# Reworking a Nanobody Against a Polyketide Cyclase/Dehydrase

The target is a bacterial polyketide cyclase/dehydrase, and the binder is a nanobody. Both chains are numbered sequentially.

Target sequence: MEFSITTDVDAPPQVVFAVLSEVERWPEWTPTVTRVERLGDAGAPLALGSRLRIVQPKVPPGEWTVTALEPDRGFRLVSRSPGATVEANHRAEPTEGGQRSRVTLSVTFGGFLGRAIGWFMRGLNERYLAEEAAGLKRRSEERARGTA

Starting nanobody sequence: EVQLVESGGGLVQAGDSLRLSCTASGRGLSIGAMAWFRQAPGKEREFVSVIRWSDLDTDYADSVRGRFSISADSAKNTVYLQMNSLKPEDTAVYYCAVLDERYLREENTLIGNFHWGQGTQVTVSS

Folding the sequences together gives this model.
């Protein structure tokens, strides 16, 4: 079961990716994340195989692994549990000759439990994606303009 | 110590109907949803149907949609599965599960919020 949102961002994909890849700073621009902790690689750049602990309101904290990463475009996080998987994708595609971006945020619930969990939480999932997209847009556009 | 008590399984012929029931109990239990899963011999457990406790909205696996119906008696913490037009491929152990809202805030994976019943056997002969 998949949930997705797409938004246009007035910033190059490089800027959007920089905001996204600074995972410990996510609470600064989205209310959907309370805290992100790097596991076993403190101080290293976000890379394939990086592990994160993400704490969010109204959901149990999750441990996530970066399972795909394309510099300046996006990355995928996966959380695995008995009977279920959760996949979060973050993509920034260039528009307007690379001066702007089309950003897609998605979450997919898999495994035999994923259908029930994703369906039960669908309102929360949709709201969290909308809030994350809005925050990412604001933060990236501020950074692209050089405003601090 | 959430307990789930399932009943209503049995041996029937193709085309018959069965009704399963499951009652959840436990101190402080806060039901978010109740669901049915099934597991045939040698196969993985699969989703059958779910009902959300707050609004009684429902969902079904494609393989049972139109044949099975989930319902609830919220006052009794009880869920039912009406299984019509049964087929031999519906033969499985049927498990009741409850999604406990209390566990949404604990340091577990998102999936650790389910409590499971012991299962009830449904056998559909051709």
């Amino acid at each position: 079961m998949e949930f997705s949102i797409t938004t246009d961002v007035d910033a190059p994909p490089q800027v959007v990716f920089a905001v996204l890849s600074e995972v410990e700073r996510w609470p600064e621009w989205t209310p959907t994340v309370t805290r992100v902790e790097r596991l076993g690689d403190a101080g290293a750049p976000l890379a394939l195989g990086s592990r994160l602990r993400i704490v969010q309101p109204k959901v149990p904290p999750g441990e996530w692994t970066v399972t795909a990463l394309e510099p300046d475009r996006g990355f995928r996080l996966v959380s695995r549990s008995p009977g279920a998987t959760v996949e979060a994708n973050h993509r920034a595609e260039p528009t307007e000759g690379g001066q702007r971006s089309r950003v897609t945020l998605s979450v997919t619930f898999g495994g035999f439990l994923g259908r029930a969990i994703g369906w039960f939480m669908r309102g929360l999932n949709e709201r969290y994606l909308a809030e994350e997209a809005a925050g990412l847009k604001r933060r990236s556009e501020e950074r692209a303009r050089g405003t601090a | 110590e959430v307990q789930l008590v399932e009943s209503g399984g049995g041996l029937v012929q193709a085309g018959d109907s069965l009704r399963l029931s499951c009652t959840a109990s436990g101190r402080g239990l806060s039901i978010g949803a109740m669901a049915w899963f099934r597991q045939a011999p040698g196969k993985e457990r699969e989703f059958v149907s779910v009902i959300r406790w707050s609004d009684l909205d429902t969902d079904y696996a494609d393989s049972v949609r139109g044949r099975f119906s989930i319902s609830a008696d919220s006052a009794k913490n009880t869920v039912y599965l009406q299984m019509n037009s049964l087929k031999p491929e519906d033969t499985a152990v049927y498990y009741c599960a409850v999604l406990d809202e209390r566990y949404l805030r604990e340091e577990n994976t998102l999936i650790g919020n389910f409590h499971w019943g012991q299962g009830t056997q449904v056998t559909v002969s051709s």

Every structure and every effect described here was computed, not measured: each effect rests on how favorably a structure prediction model judged the interface.

## Mutant 1: R52H + D57I + E106W

With R52H + D57I + E106W, binding was predicted to come out far weaker than for the parent, here the starting design, which was kept. In CDR2 of the parent, R52 lay against the target's W119 and F120 but close to the like-charged R122, while D57 touched W119 and formed a salt bridge with R122. E106, in CDR3, had no steady contact. The mutant gave no reliable placement, so its contacts cannot explain the loss. One plausible factor is that isoleucine, being uncharged, cannot replace D57's salt bridge.

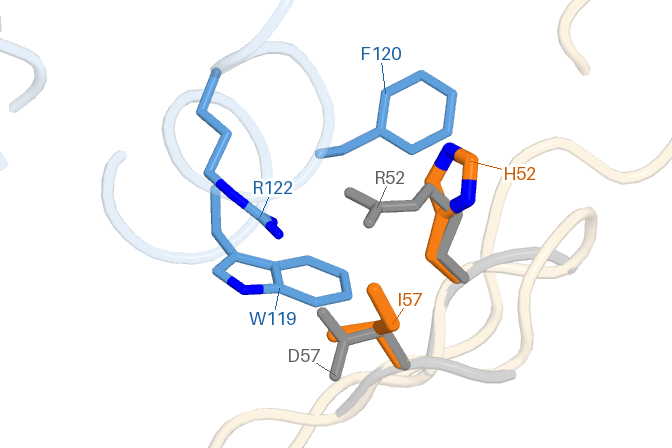
R52H and D57I laid onto the parent's pose, near target residues W119, F120 and R122; old side chains are gray, new ones orange and the target's residues blue. Each close-up shows one of several predicted models, with close polar atoms joined by dashes; the description keeps to bonds found in a majority of the models.

## Mutant 2: D57S + G112L

For D57S + G112L, predicted binding improved greatly over the parent, and both changes were carried forward. S57 kept its contact with the target's W119 but lost the salt bridge with R122. In CDR3, G112 had made no steady contact, whereas L112 rested on P60. The binder also shifted: R52's side chain gained a hydrogen bond to the backbone of F120, E101 met F120, and Y103 met K58. L110 moved off I117 and now lay against K58, V59 and P60. The new nonpolar contact from L112 may have helped, but the two changes were not separated.

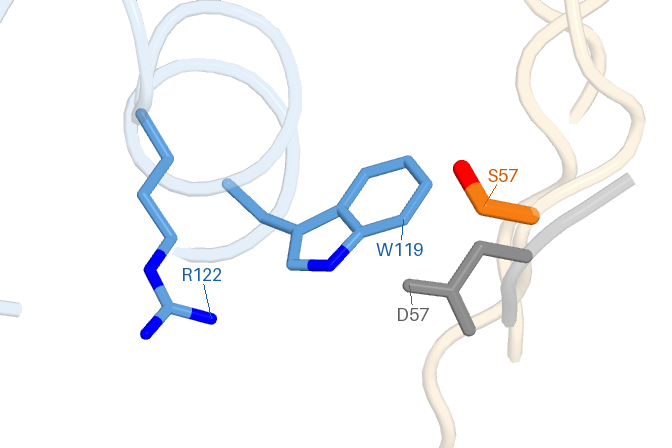
D57S beside target residues W119 and R122.

## Mutant 3: L99F + F114M

Assessed with L99F + F114M, the binder was predicted to underperform the parent, so neither change was kept. Both positions are in CDR3. F99 held the target's F120 and added A116 and I117, but M114 kept only L113 where F114 had also touched I117. Elsewhere, Y103 lost K58, and L110 lost V59 and P60. The gains around F99 perhaps did not repay the contacts lost across the rest of the loop.

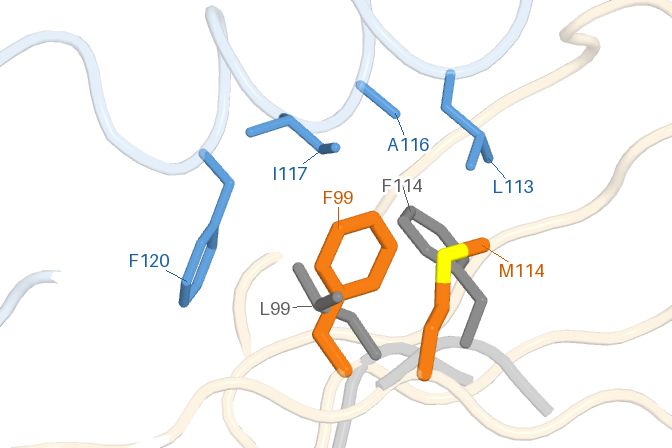
L99F and F114M near target residues L113, A116, I117 and F120.

## Mutant 4: G32L + L110M + L112I

Under G32L + L110M + L112I, predicted binding was far worse, and the parent stayed in place. In CDR1, G32 had only grazed the target's F120, and L32 made a fuller contact. In CDR3, M110 kept K58 but lost V59 and P60, while I112 exchanged P60 for M121. E101 also lost F120, and Y103 lost K58. Reduced nonpolar contact at V59 and P60 may have contributed, though three changes arrived together.

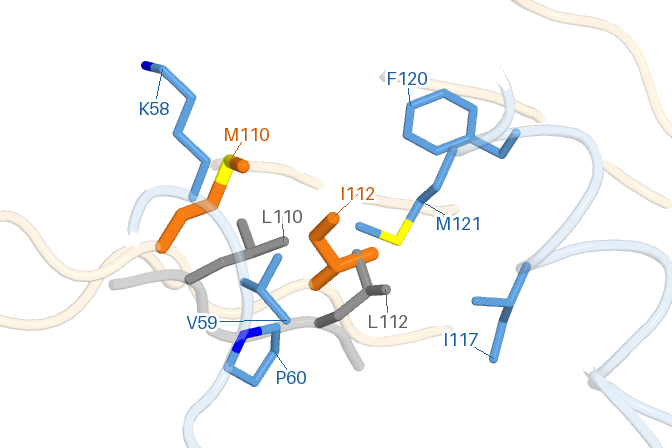
L110M and L112I near target residues K58, V59, P60, I117, F120 and M121.

## Mutant 5: L99F + L112K

Predicted affinity after L99F + L112K stood far below that of the parent, which was retained. F99 still lay against the target's F120. L112 had rested on P60, but K112 found no steady partner. Y103 lost K58, and L110 lost both K58 and V59. Lysine's charge suits a nonpolar contact such as P60 poorly, which may explain part of the loss.

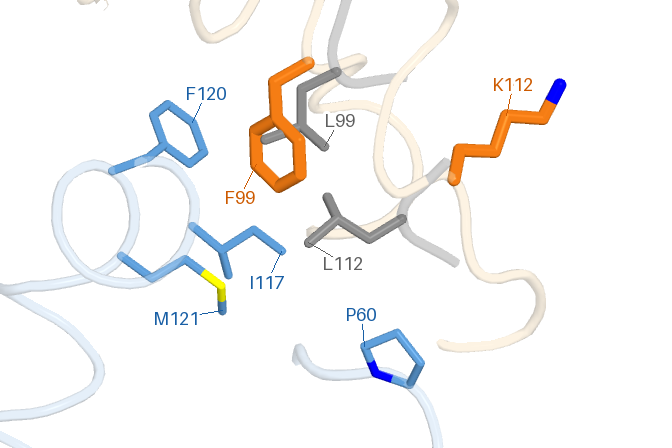
L99F and L112K near target residues P60, I117, F120 and M121.

## Mutant 6: E107T + T109Y + L110H

With E107T + T109Y + L110H, binding was predicted to come out weaker than for the parent, and none of these CDR3 changes was kept. E107 had no steady contact, and T107 only brushed the target's P60 and P61. T109 had rested on P61, while Y109 merely grazed P60. L110 gave up K58, V59 and P60, leaving H110 with a slight touch on S81. The binder shifted, and E101 and Y103 lost their contacts. Histidine is more polar than leucine, so it may be a poorer match for V59 and P60.

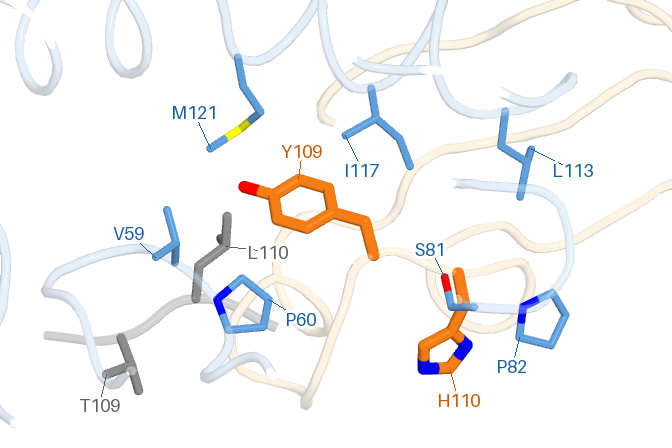
T109Y and L110H near target residues V59, P60, S81, P82, L113, I117 and M121.

## Mutant 7: S57I + D59S + L110R

For S57I + D59S + L110R, predicted binding deteriorated greatly versus the parent, which remained the reference. In CDR2, I57 kept the target's W119. D59 had touched W119 and formed a salt bridge with R115, but S59 kept only the W119 contact. R52 lost its hydrogen bond to F120. In CDR3, R110 held K58 but not V59 or P60. The missing salt bridge is a reasonable suspect, since serine has no charge to pair with R115, but the changes were not isolated.

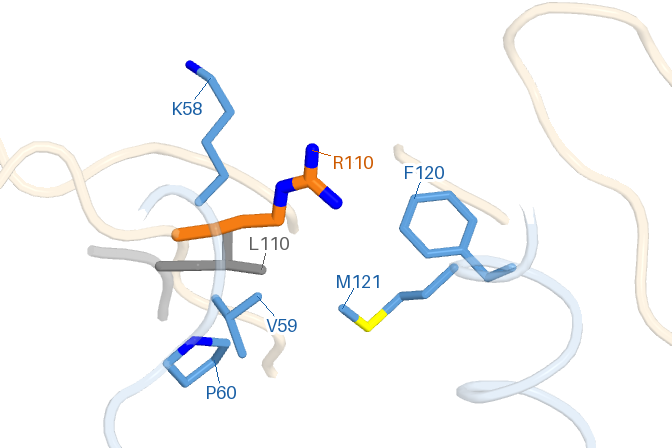
L110R near target residues K58, V59, P60, F120 and M121.

## Mutant 8: N108G + L110I

Assessed with N108G + L110I, the binder was predicted to underperform the parent, and both CDR3 changes were dropped. N108 had shared a backbone-to-backbone hydrogen bond with the target's K58, while G108 only grazed that residue. I110 kept K58 but lost V59 and P60. Y103 also lost K58, and L112 lost P60. The shrinking nonpolar contact around P60 may be part of the reason.

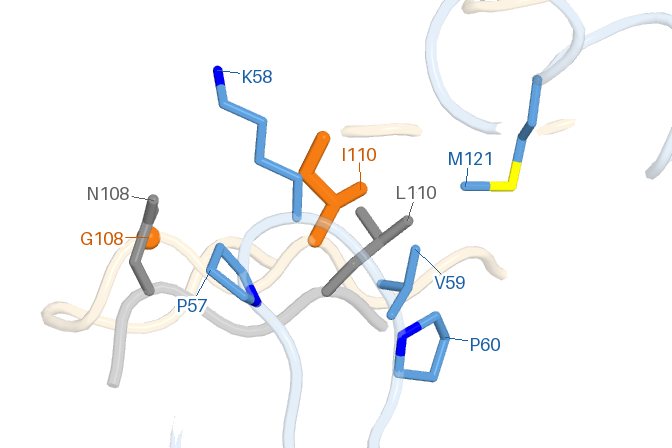
N108G and L110I near target residues P57, K58, V59, P60 and M121.

## Mutant 9: V50I + R52Q + N108S

Under V50I + R52Q + N108S, predicted binding was better, and all three changes were carried forward. In CDR2, V50 had touched the target's W119, and the larger I50 reached A116 as well. Q52 kept W119 and F120 but exchanged R52's hydrogen bond to the F120 backbone for one to R122. In CDR3, S108 lost N108's hydrogen bond to K58, so that bond was not essential here. The extra nonpolar contact from I50 may have helped, though no single change can be credited.

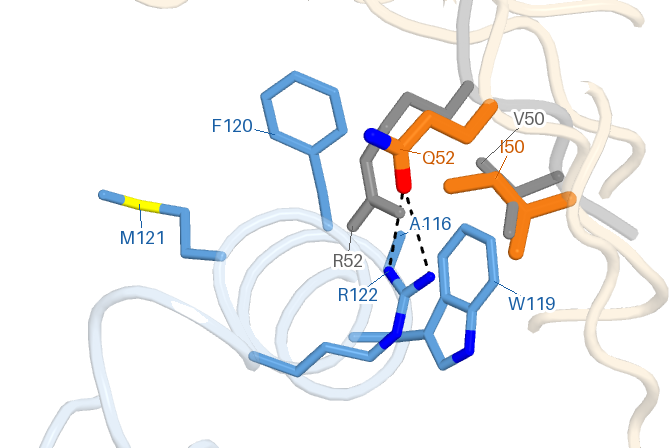
V50I and R52Q near target residues A116, W119, F120, M121 and R122.

## Mutant 10: Q52F + S57V

Predicted affinity after Q52F + S57V stood far below that of the parent, which was kept. In the parent, Q52 touched the target's W119 and F120 and bonded to R122, while S57 lay against W119. The mutant had no dependable pose, so contacts cannot account for the result. One possible factor is that phenylalanine's side chain cannot make Q52's hydrogen bond.

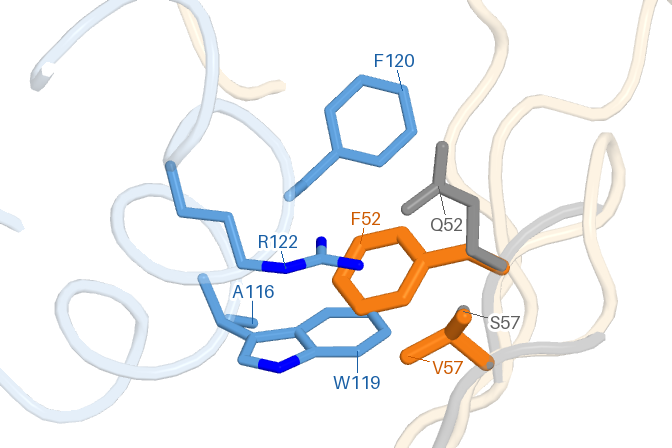
Q52F and S57V laid onto the parent's pose, near target residues A116, W119, F120 and R122.

## Mutant 11: Q52H + T58S + F114Y

With Q52H + T58S + F114Y, binding was predicted to come out weaker than for the parent, and the changes were set aside. H52 kept the target's W119 and F120 but lost the hydrogen bond to R122, although S57 gained one. Position 58 only grazed W119 before and after. Y114 kept L113 and I117 but lost A116. Tyrosine's added hydroxyl may fit this nonpolar patch less well.

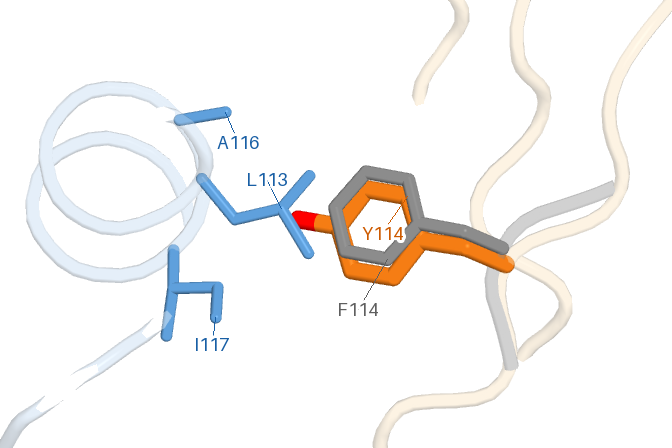
F114Y near target residues L113, A116 and I117.

## Mutant 12: A33V + D59W

For A33V + D59W, predicted binding deteriorated greatly versus the parent, which stayed. A33, in CDR1, had lain against the target's F120, and D59 had paired with R115 while touching W119. No trustworthy pose emerged to show what replaced these contacts. Tryptophan carries no charge, so losing the pairing with R115 is a plausible contributor.

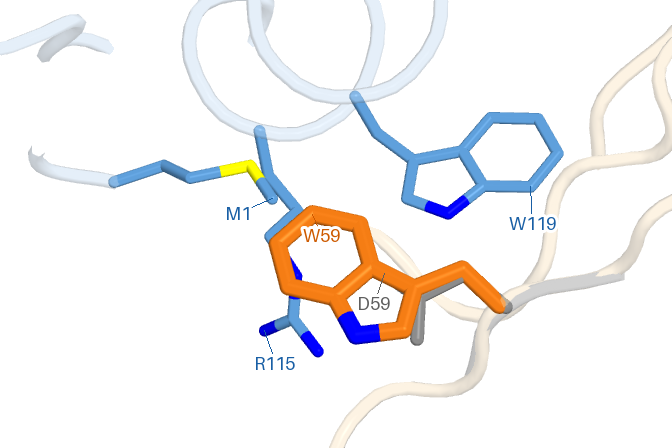
D59W laid onto the parent's pose, near target residues M1, R115 and W119.

## Mutant 13: I50V + S57T + L110I

Assessed with I50V + S57T + L110I, the binder was predicted to underperform the parent by a wide margin, and nothing was carried forward. V50 kept the target's W119 but lost A116. T57 still touched W119. I110 again held only K58, without V59 or P60, while L112 gained M121. Less nonpolar contact at positions 50 and 110 may explain some of the drop.

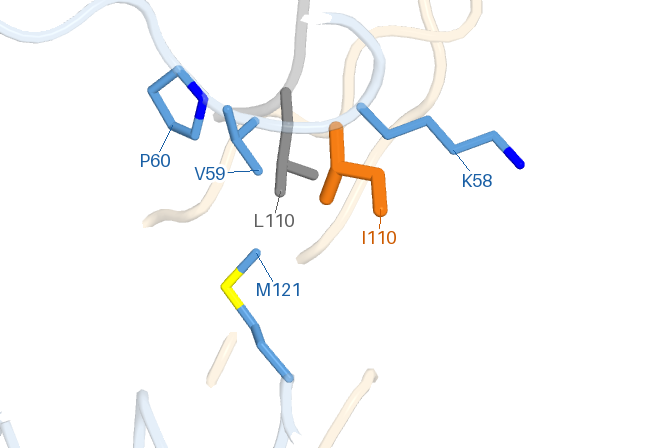
L110I near target residues K58, V59, P60 and M121.

## Mutant 14: I50E + L99I + L110M

Under I50E + L99I + L110M, predicted binding was far worse, and the parent was retained. I50 had touched the target's A116 and W119, L99 had touched F120, and L110 had covered K58, V59 and P60. The mutant's pose was too uncertain to compare. Glutamate's negative charge probably suits the nonpolar surroundings of position 50 poorly.

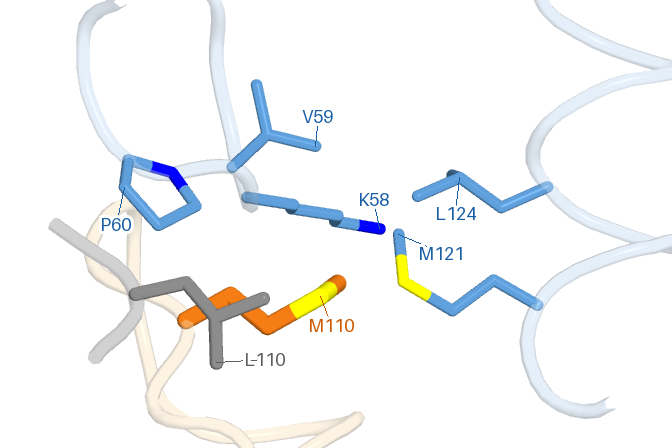
L110M near target residues K58, V59, P60, M121 and L124.

## Mutant 15: I50Y + Y103D

Predicted affinity after I50Y + Y103D stood far below that of the parent, so both changes were dropped. I50 had met the target's A116 and W119, and Y103 had met K58. With no reliable pose, the contacts leave the result unexplained. Charge alone does not explain it either, since aspartate near K58 might have looked favorable.

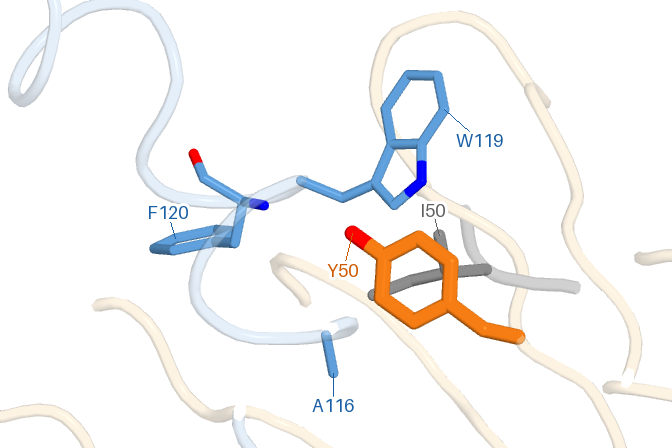
I50Y near target residues A116, W119 and F120.

## Mutant 16: Q52D + S57W

With Q52D + S57W, binding was predicted to come out far weaker than for the parent, which was kept. D52 held the target's W119 but lost F120 and the hydrogen bond to R122. W57 still touched W119, and D55 gained a salt bridge with R122. That new charge pair evidently did not offset the other effects in the model. Tryptophan's bulk may have been one of them.

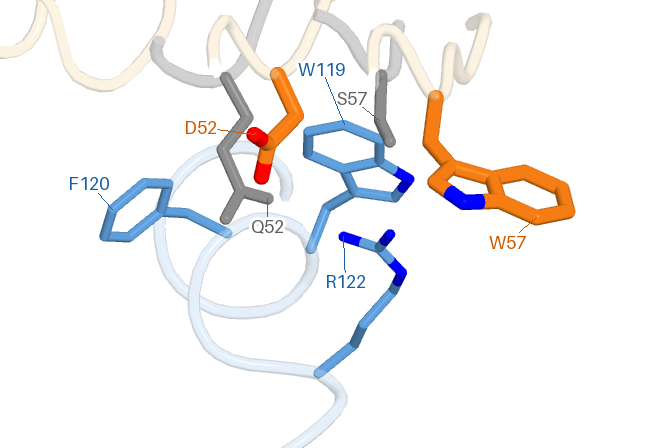
Q52D and S57W near target residues W119, F120 and R122.

## Mutant 17: I50L + S57G + L99I

For I50L + S57G + L99I, predicted binding deteriorated versus the parent, and none of the changes was adopted. L50 kept the target's A116 and W119, and I99 kept F120. G57, however, only brushed W119. Q52 lost W119 and L110 lost P60, although D55 gained a salt bridge with R122. Glycine has no side chain to replace serine's contact, which may have contributed.

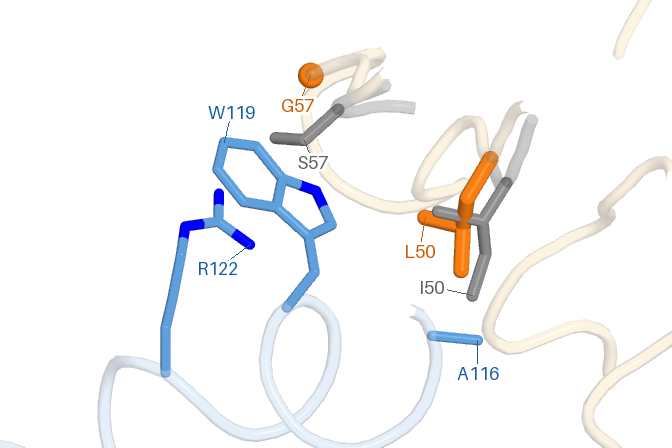
I50L and S57G near target residues A116, W119 and R122.

## The Resulting Design

The best design overall was mutant 9. It carries V50I, R52Q, D57S, N108S and G112L, and its predicted binding is far stronger than that of the starting nanobody.

Final nanobody sequence: EVQLVESGGGLVQAGDSLRLSCTASGRGLSIGAMAWFRQAPGKEREFVSIIQWSDLSTDYADSVRGRFSISADSAKNTVYLQMNSLKPEDTAVYYCAVLDERYLREESTLILNFHWGQGTQVTVSS

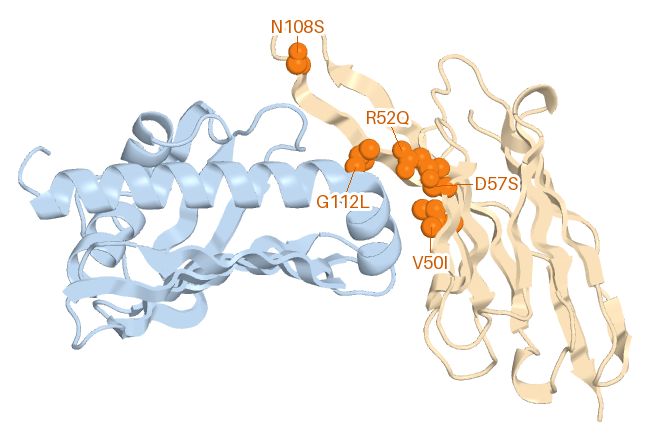
The whole final complex, with the target in pale blue, the binder in pale orange and the side chains that differ from the start as orange spheres.

## What This Target Wants from a Binder

The predictions favor a largely nonpolar interface with a few well-placed polar contacts. In CDR2, position 50 favors isoleucine against the target's A116 and W119. Valine, leucine, tyrosine and glutamate all appeared there in weaker mutants, though always alongside other changes. Position 52 favors glutamine, which touches W119 and F120 and bonds to R122. Position 57 favors a small serine, even at the cost of a salt bridge. D59 is worth keeping for its pairing with R115, since both mutants that replaced it fared much worse.

In CDR3, L110 is the clearest position to preserve. Methionine, histidine, arginine and isoleucine all appeared there in weaker mutants, and wherever a pose could be read, contact with V59 and P60 was lost. L99 against F120 and F114 against L113, A116 and I117 also look best left alone. Leucine at 112 came in with a large gain, and both replacements accompanied large losses, although its own contact varied between models.

What to avoid, then, is charge in the nonpolar contacts, loss of the pairing with R115, and trust in any single new contact: several weaker mutants gained a salt bridge or hydrogen bond to R122. Because most changes were tried together, these remain preferences to test one at a time.